Client: My target is a plasmid-derived single-stranded DNA-binding protein from Dyadobacter, possibly one domain of it.

Target: MQNLTIIGNLGDDAKQVDLKDWKPFLAFSVACTRKNKAGESLTQWYNCRTSNLALLEHLTKGKKLHISGRPDFSTFTDKDGEAKVSVNISVDRIDLI

Starting antibody Fv: VH: EVQLVESGGGLVQPGGSLRLSCAASGYTFTDYPIHWVRQAPGKGLEWIGGINLERGRIIFSPKFKGRFTISADTSKNTAYLQMNSLRAEDTAVYYCAREEGEGSLAYWGQGTLVTVSS VL: DIQMTQSPSSLSASVGDRVTITCRASSSVFLLDVHWYQQKPGKAPKLLIYSYNNLASGVPSRFSGSRSGTDFTLTISSLQPEDFATYYCQQSLFGLTFGQGTKVEIK

In silico complex, binder last:
């Protein structure tokens, strides 16, 4: 069993995805920000999806969320050629704070 | 051989209605979604909507909800686009296309021209 | 709505040139994926690339696709006479949205 729990803010309004296997779900990204020892802000993005379509009108930009679900990790190369990690969460639970 | 053939295009008055047909052959009709895409003269491609009989779902571009409907007759292996309240800006070639997965459209018909003019 | 903006809208090139066409999505949704089509005058579009980097059946290996963030790129490594056409990108996550097209012409 793998579970990831985060608290963060929506980066943009959630969007309904209809054509991925023609099974609708909501997709959204969550930013978690912390500061390092130098006082610099570090932001980790999490890519989230939920089958709870009723949340569409509630998951709006800037909202603060408590999320738990199953993580999936993948790698990609950014525009500058640097390796990055994509953190994906299949959401089991969402609480608006 | 997979084939899609559109028909039913022609000249129609503004405010009129027209039904386009997309006759499919060479595959099991209900296994693949069908999408309708149009192209005005000299312009780009514009998605109208699609039907997935296996999932029992129809989806539309927001532009066309309410004026256009999509249906199918599995006994005839045919999808339909019903267009109502037609306007001059609906003048276009109308294509049907079969989705292979993830919304990719690998098989297209030749298109049928609809001209909306008084 | 997600908008797909292609650049350039047109280009002139010679046979043998390397051609690059970019399609930028207006949103960075992580599931976003893009397909590429070629269309010649009077013909239906033809699928070239699906899921940003997979060649469709029968498409020559001089065509390739790539992705960097919200930027999707179609590359023709050595342009051939039959490649002069209009090219469209298309996303398929939030309905289907096509880019405005890129016309590739003989120089």
């Amino acid at each position: 069993m793998q579970n990831l729990t985060i608290i963060g803010n929506l980066g943009d309004d959630a969007k309904q995805v209809d054509l991925k296997d023609w099974k609708p779900f909501l997709a959204f990204s969550v930013a978690c920000t912390r500061k390092n020892k130098a006082g610099e802000s570090l932001t980790q993005w999490y890519n989230c999806r939920t089958s709870n379509l009723a949340l569409l009108e509630h998951l709006t930009k800037g909202k603060k969320l408590h999320i738990s679900g199953r993580p999936d990790f993948s790698t990609f190369t950014d525009k500058d050629g640097e390796a990055k990690v994509s953190v994906n969460i299949s959401v089991d639970r969402i609480d608006l704070i | 051989e997979v084939q899609l053939v559109e028909s039913g295009g022609g000249l129609v008055q503004p405010g009129g209605s027209l039904r386009l047909s997309c006759a499919a052959s060479g595959y099991t009709f209900t296994d693949y979604p069908i999408h309708w895409v149009r192209q005005a003269p000299g312009k780009g491609l514009e998605w109208i909507g699609g039907i997935n009989l296996e999932r029992g779902r129809i989806i539309f571009s927001p532009k066309f909800k309410g004026r256009f409907t999509i249906s199918a007759d599995t006994s005839k292996n045919t999808a339909y686009l019903q267009m109502n309240s037609l306007r001059a800006e609906d003048t276009a070639v109308y294509y049907c296309a079969r989705e292979e997965g993830e919304g990719s459209l690998a098989y297209w018909g030749q298109g049928t021209l609809v001209t909306v003019s008084s | 709505d997600i908008q797909m903006t292609q650049s350039p809208s047109s280009l002139s090139a010679s046979v043998g040139d390397r051609v690059t066409i970019t399609c930028r999505a207006s949103s960075s949704v992580f599931l976003l994926d893009v397909h590429w089509y070629q269309q010649k005058p009077g013909k239906a579009p033809k699928l070239l690339i699906y899921s940003y980097n997979n060649l469709a059946s029968g498409v020559p290996s001089r065509f390739s696709g790539s992705r960097s963030g919200t930027d999707f790129t179609l590359t023709i490594s050595s342009l051939q006479p039959e490649d002069f056409a209009t090219y469209y990108c298309q996303q398929s996550l939030f309905g289907l949205t096509f880019g405005q097209g890129t016309k590739v012409e003989i120089k």

Where is the site?

Consultant: It spans several strands and a loop running from Asp18 to Pro24. All structures and binding outcomes here are computed, not measured. Numbering is sequential along each chain. HC and LC mark the antibody's heavy and light chains; unmarked residues are the target's.

Client: What happens with HC P33W, HC R57L and LC S27W?

Consultant: They bring a large predicted loss, with no reliable pose. HC Pro33 in CDR-H1 lies against Trp22, and LC Ser27 grazes Lys15. HC Arg57 in CDR-H2 packs against Trp22 and Pro24 and forms a salt bridge with Asp18, which leucine cannot do. The tryptophans may also crowd the interface.

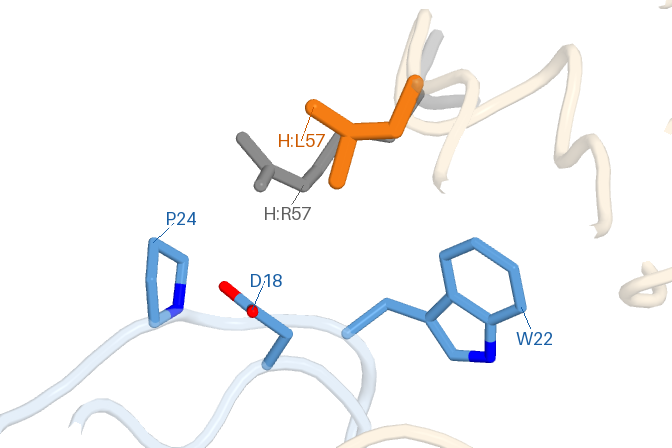
HC R57L near Asp18, Trp22 and Pro24, overlaid on the earlier pose, with the old side chain gray, the new orange and target residues blue. In every panel, a dashed line is a polar contact in that particular model; the description keeps to bonds found in a majority of the models.

Client: And HC I59N with LC L96A?

Consultant: That pair ranks far lower, again without a dependable pose. HC Ile59 in CDR-H2 touches Asp18 and Trp22, and LC Leu96 in CDR-L3 touches Leu19. Making one polar and the other tiny probably removes too much hydrophobic packing.

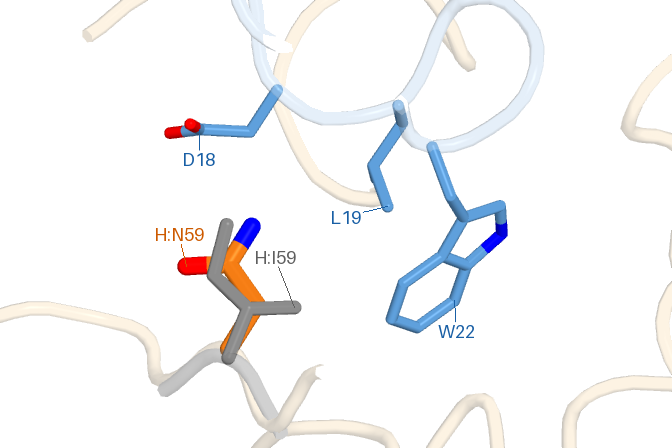
HC I59N near Asp18, Leu19 and Trp22, overlaid on the earlier pose.

Client: What about HC I59L alone?

Consultant: It is predicted to be helpful and becomes the reference. Leucine keeps the Asp18 and Trp22 contacts and adds Leu19. It branches farther from the backbone than isoleucine, which seems to suit this hydrophobic patch.

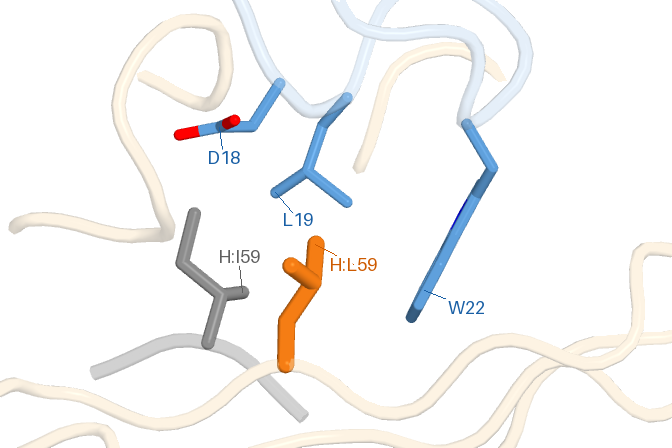
HC I59L beside Asp18, Leu19 and Trp22.

Client: How do LC F30I and L31M fare in CDR-L1?

Consultant: They come out behind in the prediction, so the reference stays. LC Phe30 rests on Ala27, Asn47 and Cys48, whereas isoleucine meets Phe76 instead. LC Met31 keeps leucine's contact with Phe25, but LC Val29 loses Lys15. The flat ring may be what seats this loop on the strands.

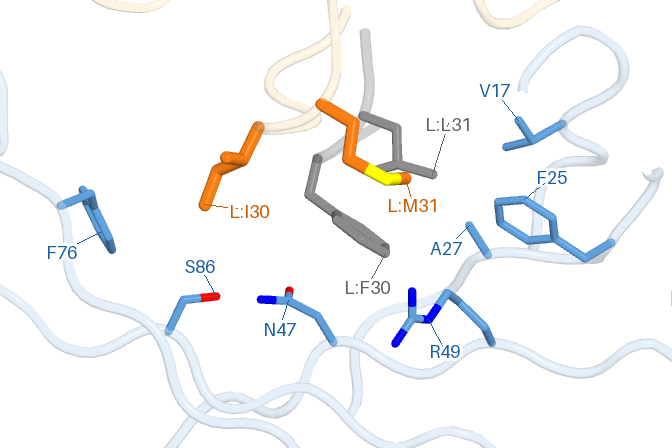
LC F30I and L31M among Phe25, Ala27, Asn47 and Phe76.

Client: Next are HC N52S, LC F94E and LC L96V.

Consultant: This trial is superior by the score, and all three carry forward. HC Ser52 still touches Trp22. In CDR-L3, glutamate gives up phenylalanine's packing on Lys15, Gln16 and Val17, and valine only brushes Leu19. Meanwhile HC His35 gains Leu19 and LC Val29 gains Ala27. An acid near Lys15 may help, but the contacts explain little.

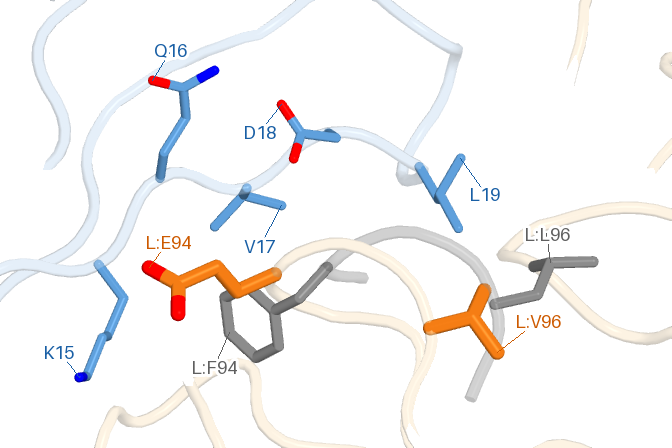
LC F94E and L96V along Lys15 through Leu19.

Client: What of HC I51V, HC G103R and LC S28R?

Consultant: They are predicted to be very harmful, leaving the pose uncertain. The original residues only skim Trp22, Leu19 and Asp12, respectively. Arginine in place of HC Gly103 could crowd or stiffen CDR-H3, and added positive charge may suit this lysine-rich site poorly.

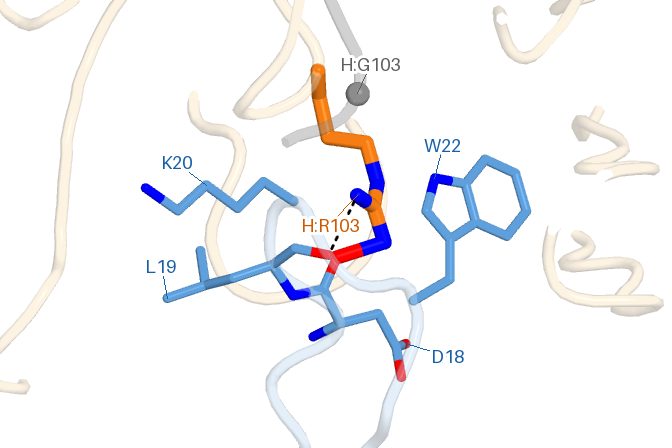
HC G103R near Asp18, Leu19, Lys20 and Trp22.

Client: And HC R55I with LC V29H and N54T?

Consultant: The design ranks higher and is the new reference. In CDR-H2, isoleucine gives up arginine's salt bridge and backbone hydrogen bond with Asp21. It keeps the packing on Trp22 and Lys23, and removing a positive charge beside that lysine may compensate. LC His29 retains Lys15 and Ala27, while LC Thr54 makes no lasting contact. LC Glu94 also gains a salt bridge to Lys15, so the credit cannot be assigned.

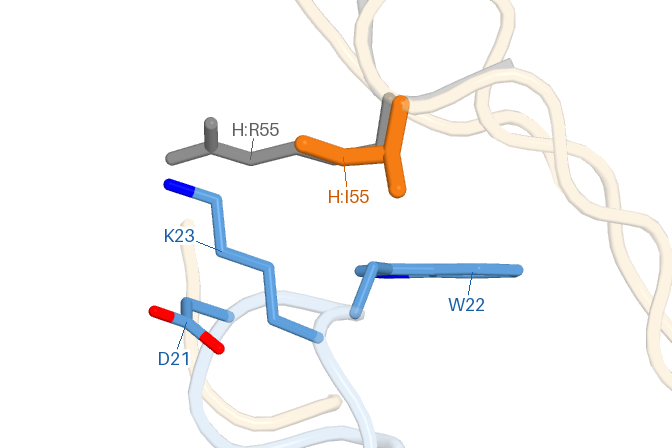
HC R55I beside Asp21, Trp22 and Lys23.

Client: What do HC R57I and L59I do?

Consultant: They are far inferior by the score, and no clear pose emerges. HC Ile59 allowed a pose in the starting design, so suspicion falls on losing HC Arg57, with its Asp18 salt bridge and hydrogen bond to the Trp22 backbone.

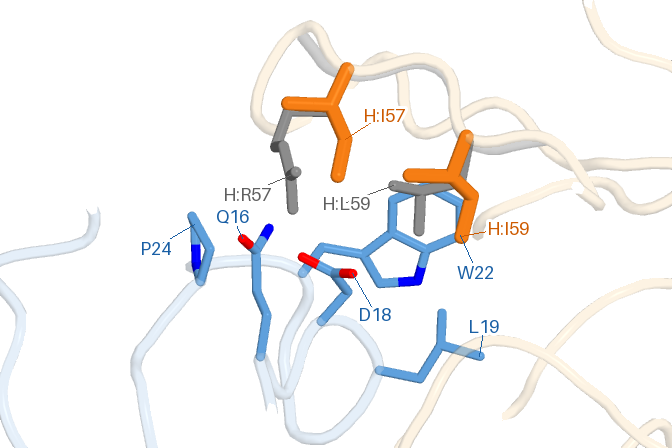
HC R57I and L59I near Asp18, Leu19, Trp22 and Pro24, overlaid on the earlier pose.

Client: How about HC P33G, HC I51V and LC H29N?

Consultant: They give a predicted gain and enter the reference. LC Asn29 stays against Lys15, and its hydrogen bond to the Ala27 backbone replaces simple packing, plausibly anchoring CDR-L1. LC Leu31 also reaches Arg49. HC Gly33 has less contact with Trp22 than proline does, and HC Val51 remains marginal. No mutation's share is isolated.

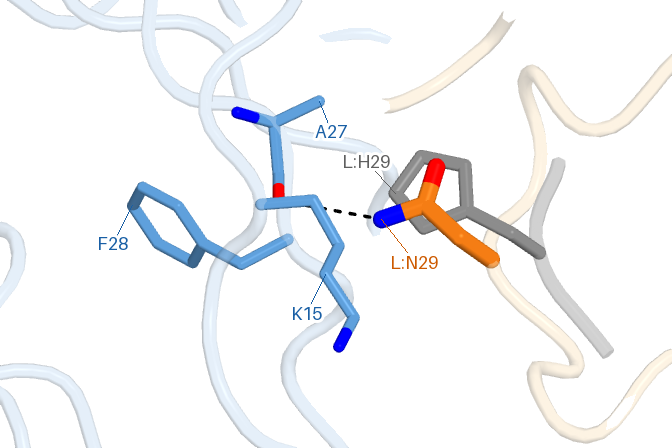
LC H29N beside Lys15, Ala27 and Phe28.

Client: Then HC V51I, LC N29I and LC E94F?

Consultant: These come out far behind in the prediction. LC Ile29 packs on Lys15 and Ala27 but lacks the hydrogen bond. LC Phe94 regains Lys15 through Val17, while HC Ile51 still only skims Trp22. HC Glu102 loses its backbone hydrogen bond to Leu19 and its packing on Lys20, suggesting that the added packing comes at a cost elsewhere.

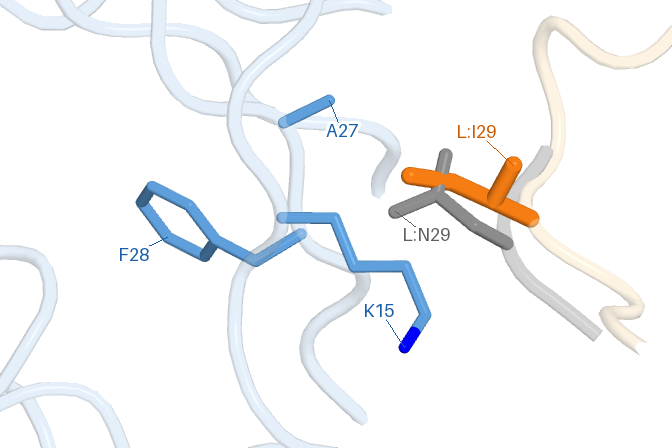
LC N29I beside Lys15, Ala27 and Phe28.

Client: What follows from HC G50A, LC S27A and LC F30M?

Consultant: A large predicted loss. LC Phe30 covers Ala27, Phe28 and Asn47, but methionine keeps only Asn47, again suggesting that the ring matters. HC Ala50 presses on Trp22 while HC His35 loses it, perhaps through crowding. LC Ala27 stays peripheral.

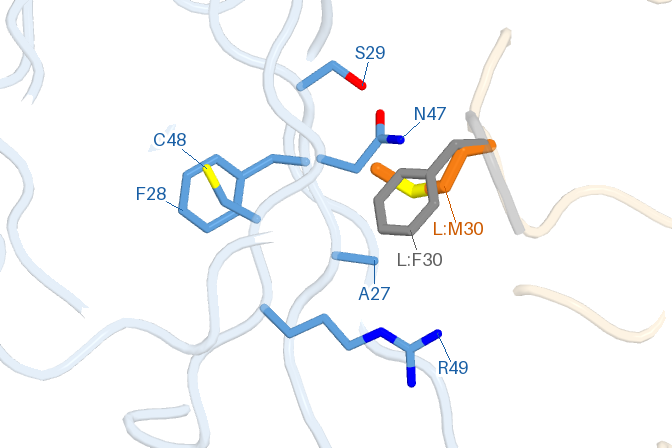
LC F30M near Ala27, Phe28, Asn47 and Cys48.

Client: And HC G33Q, HC R57N and LC N29D?

Consultant: The trio ranks much lower, with no trustworthy pose. HC Asn57 has neither arginine's reach nor its charge for Asp18. LC Asp29 lacks the amide that can donate a hydrogen bond to Ala27, and HC Gln33 adds bulk near Trp22. Any could contribute.

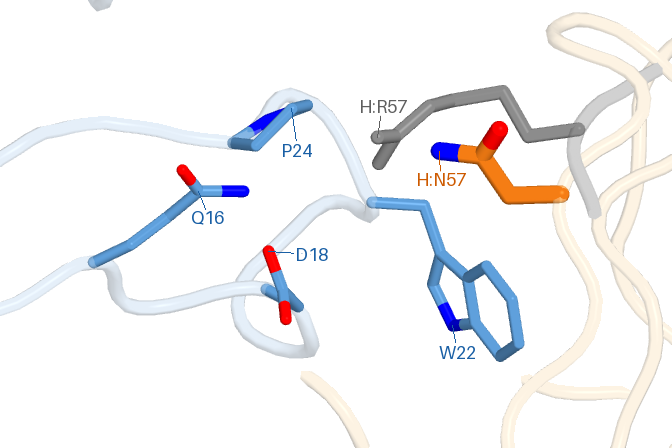
HC R57N near Asp18, Trp22 and Pro24.

Client: How do HC I55E, LC N29V and LC E94F compare?

Consultant: They are predicted to be strongly harmful. HC Glu55 packs on Trp22 and Lys23 as isoleucine does, without gaining a salt bridge. LC Val29 drops the Ala27 hydrogen bond. LC Phe94 again covers Lys15 through Val17, and HC Glu102 again loses Leu19 and Lys20. The repeated pattern points toward the LC mutations without separating them.

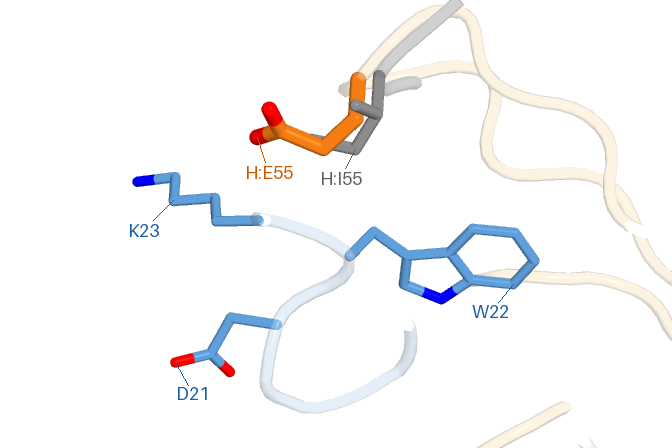
HC I55E beside Asp21, Trp22 and Lys23.

Client: What about HC R57M with LC E94Y and V96Y?

Consultant: By the score they are greatly inferior, and the pose is unresolved. Methionine is long but cannot pair with Asp18. The tyrosines may also overfill CDR-L3, where the smaller residues only graze Lys15, Gln16 and Leu19.

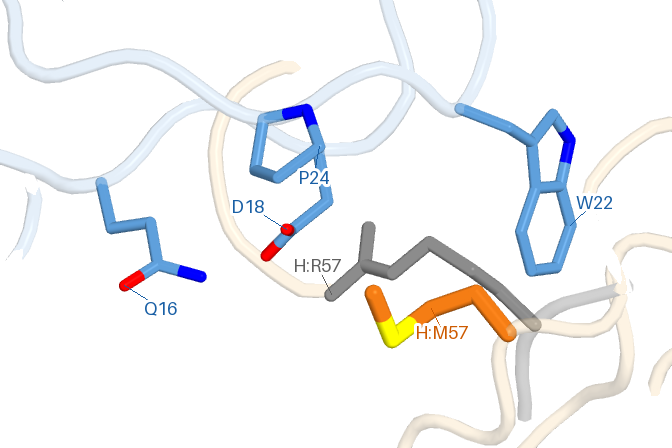
HC R57M near Asp18, Trp22 and Pro24, overlaid on the earlier pose.

Client: And HC E102Y with LC L31M?

Consultant: They come out ahead in the prediction and become the reference. In CDR-H3, tyrosine trades the Lys20 salt bridge and Leu19 backbone hydrogen bond for packing across Val17, Leu19 and Lys20. LC Met31 keeps Phe25 and Ala27, leaves Arg49, and adds Val17 and Lys20. Together they seem to cover a shared nonpolar surface. L31M also appears in the lower-ranking F30I trial, so any benefit may depend on its neighbours.

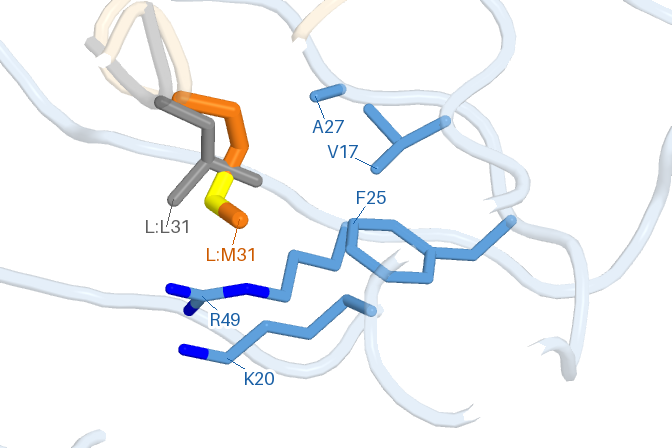
LC L31M among Val17, Lys20, Phe25, Ala27 and Arg49.

Client: Which design is best overall?

Consultant: This last one, which ranks far higher than the start and has a confidently predicted interface. It carries HC P33G, I51V, N52S, R55I, I59L and E102Y, plus LC V29N, L31M, N54T, F94E and L96V.

Final sequence: VH: EVQLVESGGGLVQPGGSLRLSCAASGYTFTDYGIHWVRQAPGKGLEWIGGVSLEIGRILFSPKFKGRFTISADTSKNTAYLQMNSLRAEDTAVYYCAREEGYGSLAYWGQGTLVTVSS VL: DIQMTQSPSSLSASVGDRVTITCRASSSNFMLDVHWYQQKPGKAPKLLIYSYNTLASGVPSRFSGSRSGTDFTLTISSLQPEDFATYYCQQSLEGVTFGQGTKVEIK

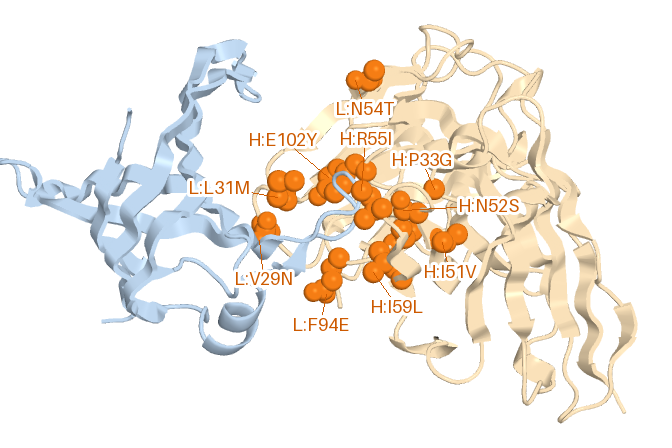
The final complex, with the target pale blue, the binder pale orange and side chains that differ from the start as orange spheres.

Client: So what does this target want?

Consultant: The predictions favor enclosing Trp22 and Leu19, with HC His35 and Leu59 touching both, HC Ser52 and Ile55 against the tryptophan, and HC Glu99 hydrogen-bonding to it. They favor HC Arg57 paired with Asp18: every trial replacing it loses the pose, though none changes it alone. On the strands, they favor a ring at LC 30, a hydrogen-bonding amide at LC 29, and nonpolar cover for Val17 from HC Tyr102 and LC Met31. With less certainty, since these mutations come in groups, they argue against bulk at HC 33 and 103, a polar residue at HC 59, and aromatic rings at LC 94 and 96.